Researcher: The target is a Dabb family protein from Fibrella.

Target sequence: MFLHSVYFWLSNPESTDDRAALQAGLESLRGISAIQTAYIGTPAETRRPVIDHSYDLSLVLAFADKAAHDVYQDHPVHLEFVAECKHLWSQVKIYDVDAK

Starting minibinder: GQKSLKKEEKELVRLFRRALRILKKKGFKKARRLIERFFRRYRKLKRLYRKLGLDSEAFKKYRKYFIILARMYLKMAKKAGKDEFFI

This is the structural model for those sequences.
């Protein structure tokens, strides 16, 4: 299993329009058949010093293997998502996990 | 309107051709800003098509141009250790 976890910081965190646009862009990715499981979310209501809740939106994707992840990265829907939405965030953080 | 649409379409095709030419002749570093300008213009044209209720089939040509440049951008960014499209 290959897990691809992405955390987004909006350029304009106070903009409900920008937040909705990123949410919709992330939802469009669900149609990519290489994805086994997709979760789109926001920081949970947990507050401990070790918990980073400073991001605005998250995308957590599960793939069968790294090859399936590479198919997702080159997929036209994903490429269009990045082109449409890249201006909405100022920072991303990515954790790729080889899950056993 | 229609006048603004045709202007945006012409500019997008012009940027596509120039970005490809510079990429082939001078490499990714020289073409990068042109490709990124193309992405901004592509997004603008796509929004204009939606706003005007235009046929998505007519837009298909511009989507093909986008895919060509986006794949080249992704490959070259990966090779250079830059990851703006690895989301």
């Amino acid at each position: 299993m290959f897990l691809h976890s992405v955390y987004f910081w909006l350029s304009n965190p106070e903009s409900t329009d920008d937040r909705a646009a990123l949410q919709a862009g992330l939802e469009s990715l669900r149609g990519i058949s290489a994805i086994q499981t997709a979760y789109i979310g926001t920081p949970a209501e947990t507050r401990r010093p070790v918990i980073d809740h400073s991001y605005d939106l998250s995308l957590v994707l599960a793939f069968a293997d790294k090859a399936a992840h590479d198919v997702y990265q080159d997929h036209p829907v994903h490429l269009e998502f990045v082109a449409e939405c890249k201006h909405l965030w100022s920072q991303v953080k990515i954790y790729d996990v080889d899950a056993k | 309107g229609q006048k603004s649409l045709k202007k945006e379409e012409k500019e997008l095709v012009r940027l596509f051709r120039r970005a490809l030419r510079i990429l082939k002749k001078k490499g990714f570093k020289k073409a990068r800003r042109l490709i990124e300008r193309f992405f901004r213009r592509y997004r603008k044209l796509k929004r204009l098509y939606r706003k005007l209720g235009l046929d998505s089939e007519a837009f298909k040509k511009y989507r093909k141009y986008f895919i060509i440049l986006a794949r080249m951008y992704l490959k070259m960014a990966k090779k250079a250790g830059k990851d703006e499209f690895f989301i």

Modeller: All structures and substitution effects here are inferred from computational predictions rather than measured.

Researcher: Should R37K in the binder be avoided?

Modeller: Not necessarily; it is predicted to be neutral. Position 37 is in helix 2, where neither arginine nor lysine keeps contact with the target. The starting design remains the baseline.

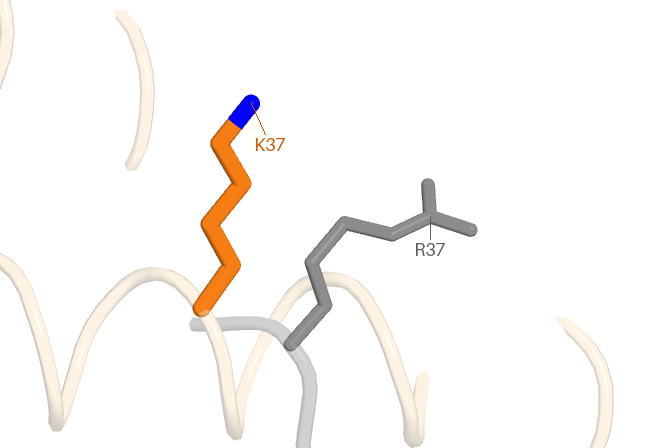
R37K, with the old side chain gray and the new one orange; target residues, blue in other close-ups, are too distant to draw. Dashes in these pictures mark polar contacts in a single prediction; only those that persist from model to model count as bonds in the text.

Researcher: Does F16Y undermine what the baseline does well?

Modeller: No, predicted binding keeps pace. This helix 1 ring stays off the interface with or without the hydroxyl. Phe16 is retained.

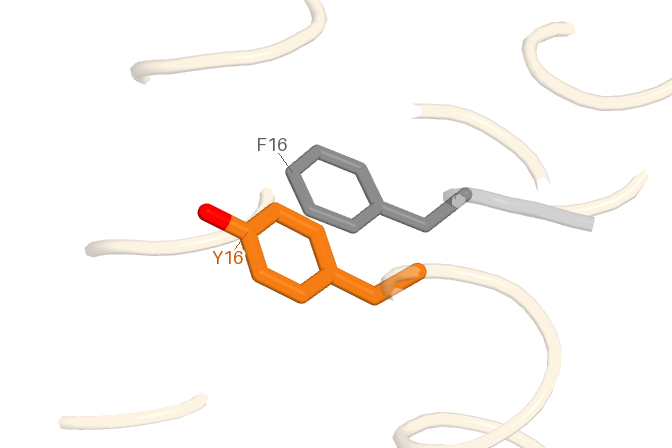
F16Y, with no target residue near enough to draw.

Researcher: Do R43Q, L74Y and F85V leave affinity intact?

Modeller: Yes, modelled affinity is intact. In helix 2, Gln43 loses arginine's hydrogen bond to target His87 and rests against Ala83 and Glu84. In helix 3, Tyr74 lies against target Gln73 and Leu79, which leucine only grazes. In the C-terminal loop, the smaller Val85 loosens contact with target Val82. Gains and losses may cancel, and none is adopted.

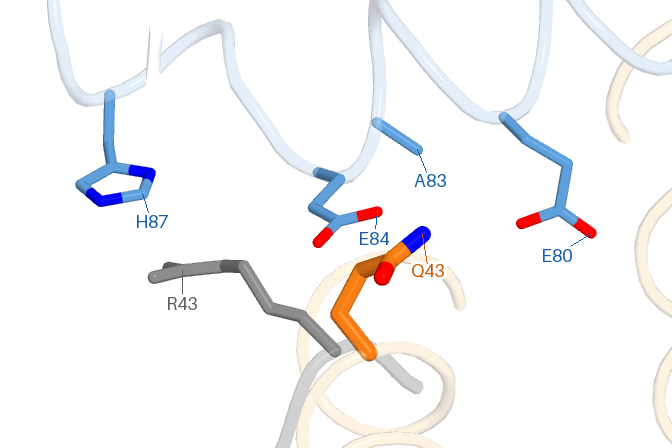
R43Q beside target Glu80, Ala83, Glu84 and His87.

Researcher: Tighter or looser binding after L74Q?

Modeller: Neither, by prediction. Glutamine hydrogen-bonds to the backbone of target Gln73, but binder Arg43 loses its hydrogen bond to target His87, and binder Arg71 its salt bridge to target Asp74. Leu74 stays.

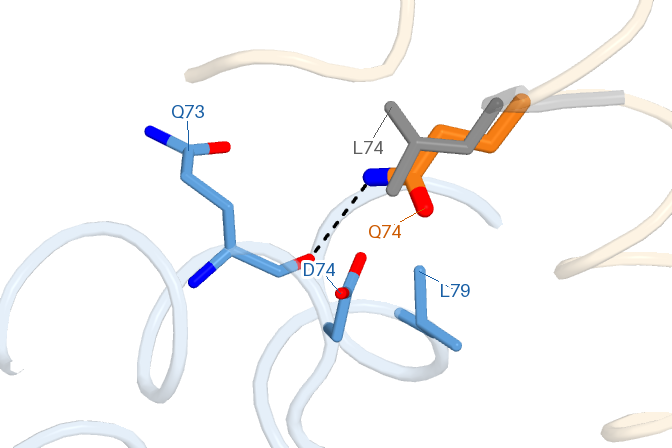
L74Q beside target Gln73, Asp74 and Leu79.

Researcher: Rank the design with R63K, F66K and A70W against the baseline.

Modeller: The baseline is predicted to bind more strongly, and stays. In its helix 3, Arg63 pairs with target Glu80, Phe66 covers target Leu79, Glu80 and Ala83, and Ala70 meets target Leu79. The variant cannot be placed reliably. Charge or bulk may disrupt this largely nonpolar patch, but no substitution is isolated.

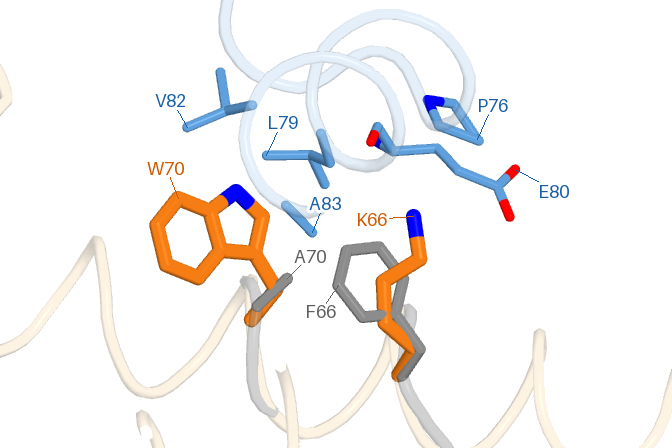
F66K and A70W laid onto the earlier pose, near target Leu79, Glu80 and Ala83.

Researcher: What is the impact of R63K alone?

Modeller: Computed binding strength is about the same. Lysine preserves the salt bridge to target Glu80, though some contacts from binder Arg43 and Arg71 disappear. That points toward F66K, A70W or the combination as the previous problem. Arg63 stays.

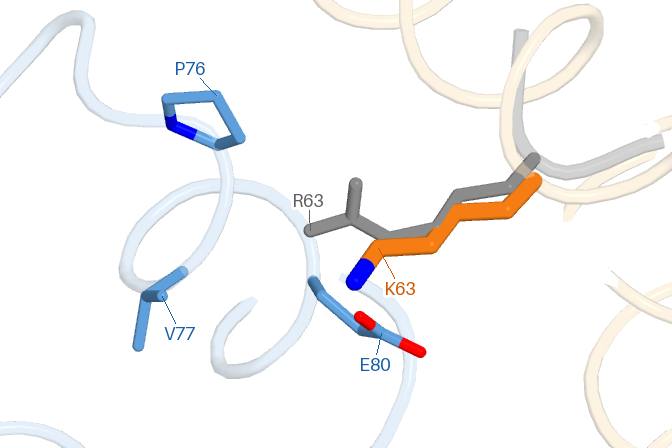
R63K beside target Pro76, Val77 and Glu80.

Researcher: Should the combination R63Y, E84R and I87R be avoided?

Modeller: Yes, predicted binding drops, so it is set aside. Its pose is uncertain, but the old contacts suggest reasons. Tyrosine lacks the charge that pairs with target Glu80, and binder Arg84 could repel target Lys86. Arg87 puts a charge where isoleucine nestles among the target's hydrophobic Phe8, Val82, Trp89 and Val92.

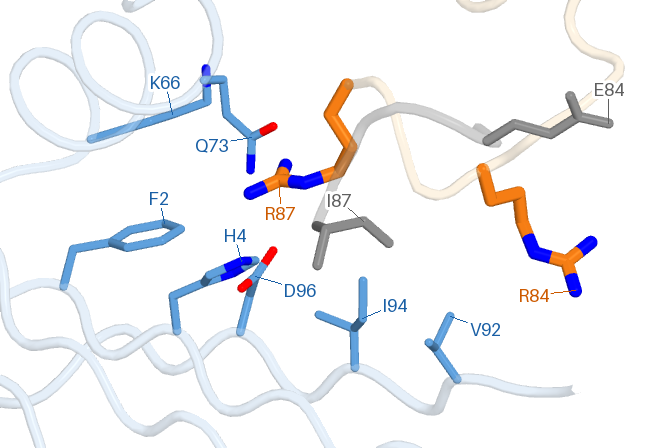
I87R and E84R laid onto the earlier pose, with target residues including His4, Val92, Ile94 and Asp96.

Researcher: Does R50F undermine the baseline?

Modeller: No, it keeps pace in the prediction. Neither side chain at this helix 2 position engages the target consistently, and Arg50 is kept.

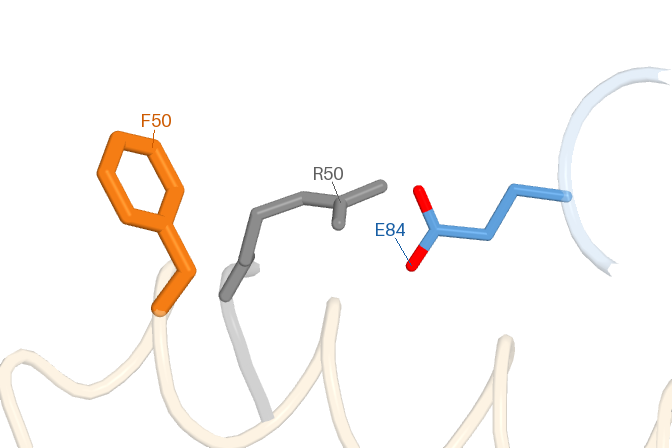
R50F with target Glu84.

Researcher: Does L74F leave affinity intact?

Modeller: Yes, expected affinity holds. The ring reaches target Leu79 and Val82, and binder Ile87 gains contact with target Phe81. The extra packing brings no evident benefit, so the baseline is unchanged.

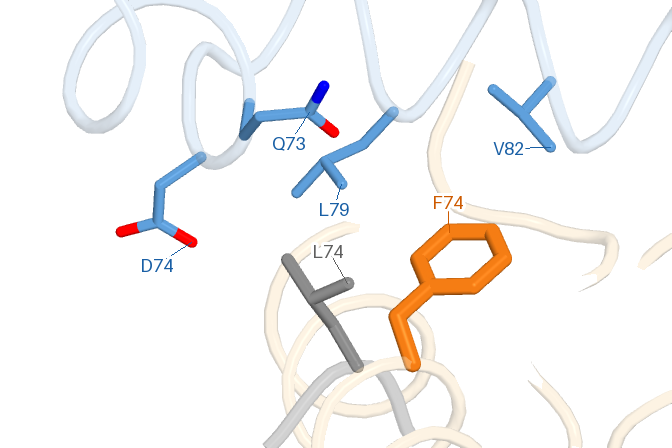
L74F beside target Gln73, Asp74, Leu79 and Val82.

Researcher: Tighter or looser after I22A, R43S and I87V?

Modeller: Tighter, as modelled, and this becomes the baseline. Position 22 in helix 1 is off the interface, while Ser43 gives up target His87 and only brushes Glu84. Val87 sits among target Val6, Phe8, Phe81, Trp89 and Val92, keeping backbone hydrogen bonds to Tyr72 and His78. Valine may fit this hydrophobic pocket better, though its contribution is not isolated.

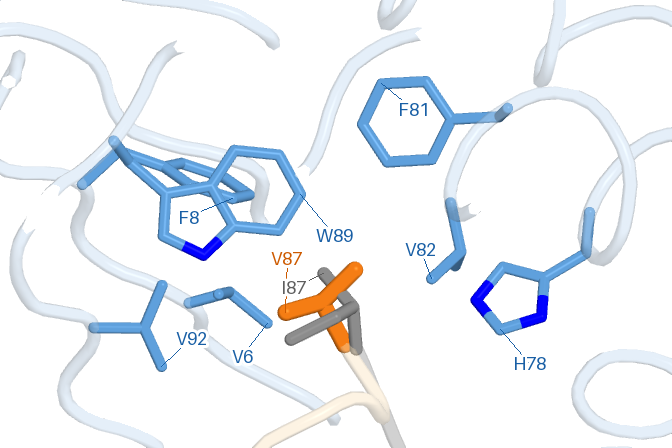
I87V among target residues including Val6, Phe8, Phe81, Trp89 and Val92.

Researcher: Which binds more strongly, the baseline or a design with K46I, R63K and V87Y?

Modeller: The baseline, by a large predicted margin, so it stands. The variant has no dependable pose. Isoleucine cannot make the salt bridges from Lys46 in helix 2 to target Glu80 and Glu84, and tyrosine may overfill valine's pocket. R63K is neutral in the starting design, making the others likelier causes.

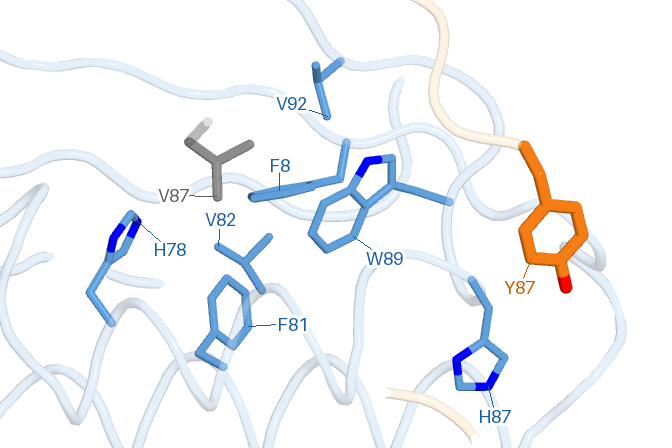
V87Y laid onto the earlier pose, near target Phe8, Phe81, Trp89 and Val92.

Researcher: Identify the impact of K46R, L74I and F86L.

Modeller: Predicted binding strength increases greatly, and all three carry forward. Arg46 keeps the salt bridges to target Glu80 and Glu84 and adds packing against Glu80. Ile74 only skims target Leu79. In the loop, Leu86 settles against target Gln73 and His78, whereas phenylalanine makes only glancing contacts. Positions 46 and 86 are both plausible contributors.

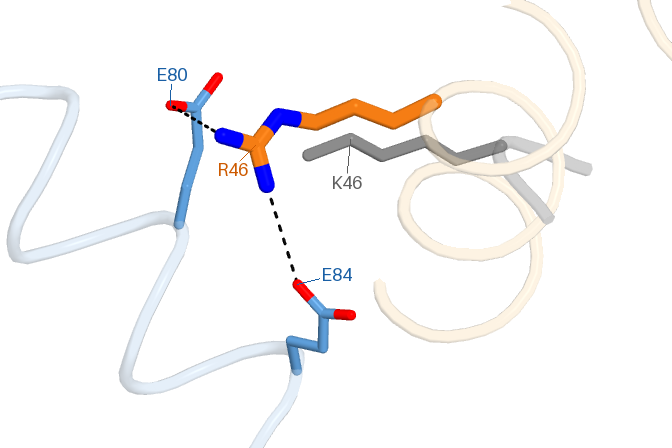
K46R with target Glu80 and Glu84.

Researcher: Should L86Y be avoided?

Modeller: No, it boosts predicted binding greatly and joins the baseline. Leucine contacts target Gln73 and His78; tyrosine reaches His4, His69, Gln73 and Ile94, and hydrogen-bonds to Asp96. A broad ring with a polar tip seems to suit this partly polar site. Binder Tyr73 and Phe85 also gain contacts with target Lys86.

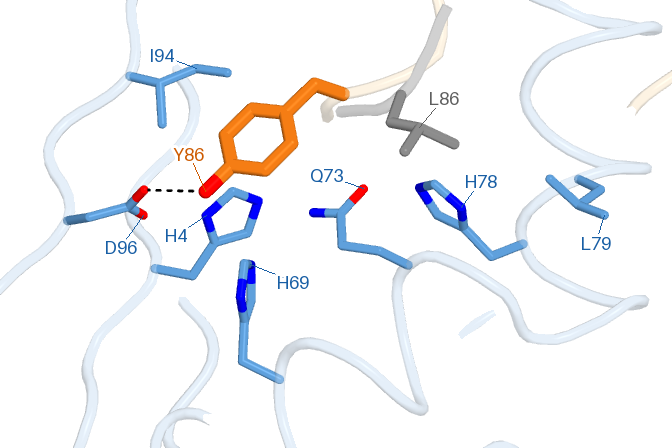
L86Y among target residues including His4, His69, Gln73, Ile94 and Asp96.

Researcher: Do F66R, I74V and F85L undermine what the baseline does well?

Modeller: Yes, severely in the prediction, so none is kept. Arg66 forms salt bridges with target Glu80 and Glu84 but loses phenylalanine's contact with Leu79. Val74 meets target Val82, while Leu85 keeps target Val82 and Lys86 but loses Leu79 and Ala83. Binder Tyr42 also lets go of target Glu80. The new charge pairs apparently cannot make up for the lost aromatic contacts.

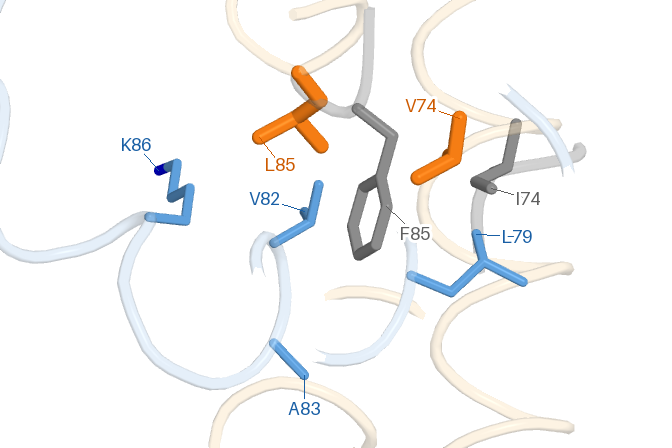
F85L and I74V with target Leu79, Val82, Ala83 and Lys86.

Researcher: Is affinity intact after S43F, R46K and Y86F?

Modeller: No, computed affinity drops, and the baseline stays. Phe43 spreads across target Glu80, Ala83 and Glu84, where serine meets only Glu84. Lys46 pairs with target Glu80 instead of Glu84. Phe86 still contacts target His69 and Ile94 but lacks the hydroxyl that bonds to Asp96. Those losses may outweigh the added packing.

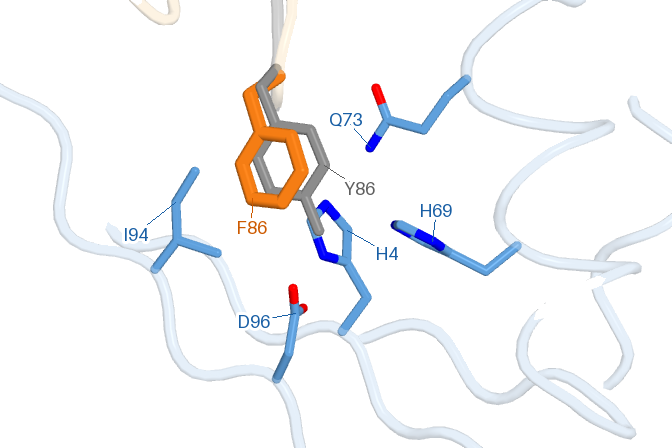
Y86F with target His4, His69, Gln73, Ile94 and Asp96.

Researcher: Tighter or looser after Y86I?

Modeller: Much looser, by prediction. Isoleucine hardly reaches target Gln73 and Ile94, and loses His4, His69 and Asp96. Binder Val87 also loses its backbone hydrogen bond to target Gln73. A short, branched side chain seems unable to span this site, so Tyr86 stays.

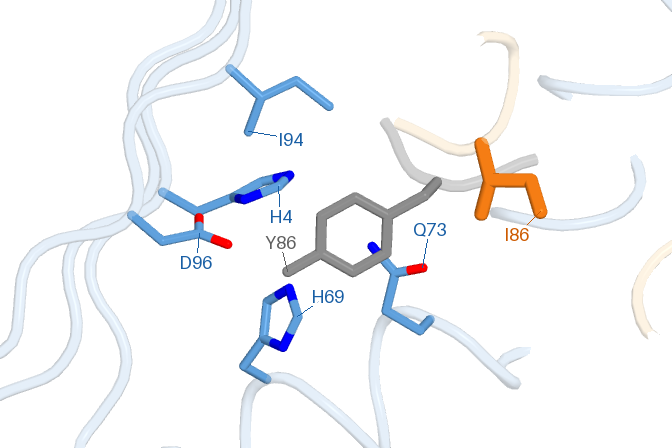
Y86I with target His4, His69, Gln73, Ile94 and Asp96.

Researcher: Rank F85Y against the baseline.

Modeller: The baseline is predicted to bind far more strongly, so Phe85 stays. Tyrosine retains target Val82 and Lys86 but loses Leu79 and Ala83. Binder Tyr73 separates from target Lys86, and binder Val87 loses its bond to target Gln73. The hydroxyl may fit poorly against this nonpolar patch and shift the loop.

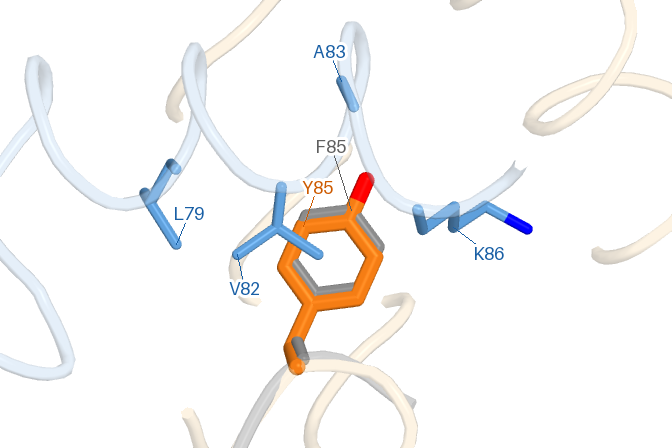
F85Y with target Leu79, Val82, Ala83 and Lys86.

Researcher: What does R46K alone do to binding strength?

Modeller: It decreases in the prediction, so Arg46 stays. Lysine forms salt bridges with target Glu80 and Glu84 but lacks arginine's packing against Glu80. Arginine's broad, flat end probably supplies something beyond charge.

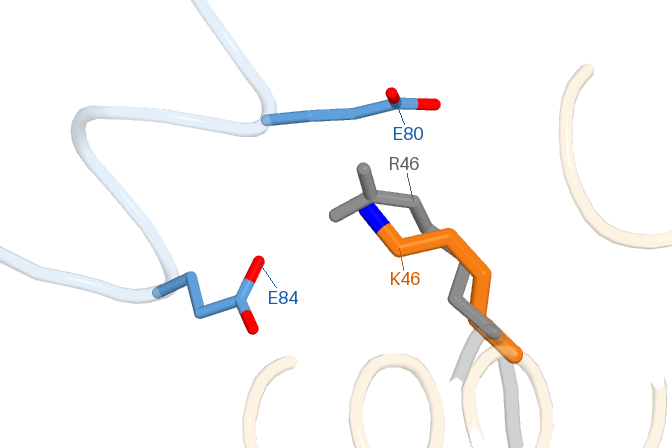
R46K with target Glu80 and Glu84.

Researcher: Should Y42V, Y73S and F85V together be avoided?

Modeller: Yes, predicted binding drops sharply, and they are not adopted. In the baseline, Tyr42 in helix 2 hydrogen-bonds to target Glu80, Tyr73 in helix 3 to target Lys86, and Phe85 covers the patch around target Val82. The variant's placement is unresolved, but smaller side chains would presumably forfeit these contacts. F85V is tolerated in an earlier combination, so blame cannot be assigned to it alone.

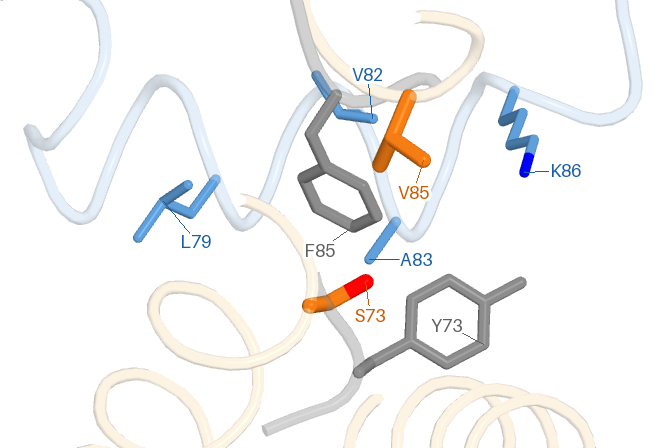
F85V and Y73S laid onto the earlier pose or shown in close-up with target Leu79, Val82, Ala83 and Lys86.

Researcher: Which design is best overall?

Modeller: The one carrying I22A, R43S, K46R, L74I, F86Y and I87V. Its interface is confidently modelled, and it is predicted to bind far better than the start.

Final sequence: GQKSLKKEEKELVRLFRRALRALKKKGFKKARRLIERFFRRYSKLRRLYRKLGLDSEAFKKYRKYFIILARMYIKMAKKAGKDEFYV

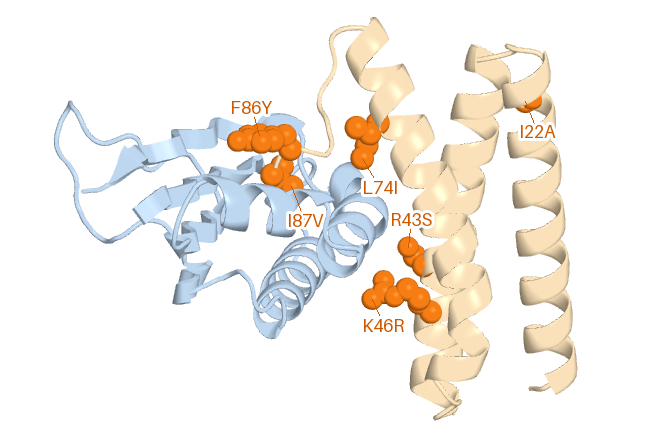
The final complex, with the target pale blue, the binder pale orange and side chains that differ from the start as orange spheres.

Researcher: What does this target want from a binder?

Modeller: The predictions favor a closely fitted C-terminal loop. That means phenylalanine at 85 against target Leu79, Val82 and Ala83, and tyrosine at 86 reaching target His4, His69 and Asp96. Position 87 suits a compact hydrophobe such as valine, filling the target pocket around Phe8 and Trp89 while its backbone makes hydrogen bonds.

Along the helices, they favor arginine at 46 and a positive charge at 63, facing the target's acidic patch at Glu80 and Glu84. Binder Tyr42, Phe66 and Tyr73 look worth preserving, though that evidence comes from combined substitutions. Binder positions 16, 37, 50 and 74 tolerate the single substitutions tried.

The predictions argue against tyrosine at 85, isoleucine at 86 and lysine at 46, and less certainly against charge at 66 or a bulky or charged residue at 87.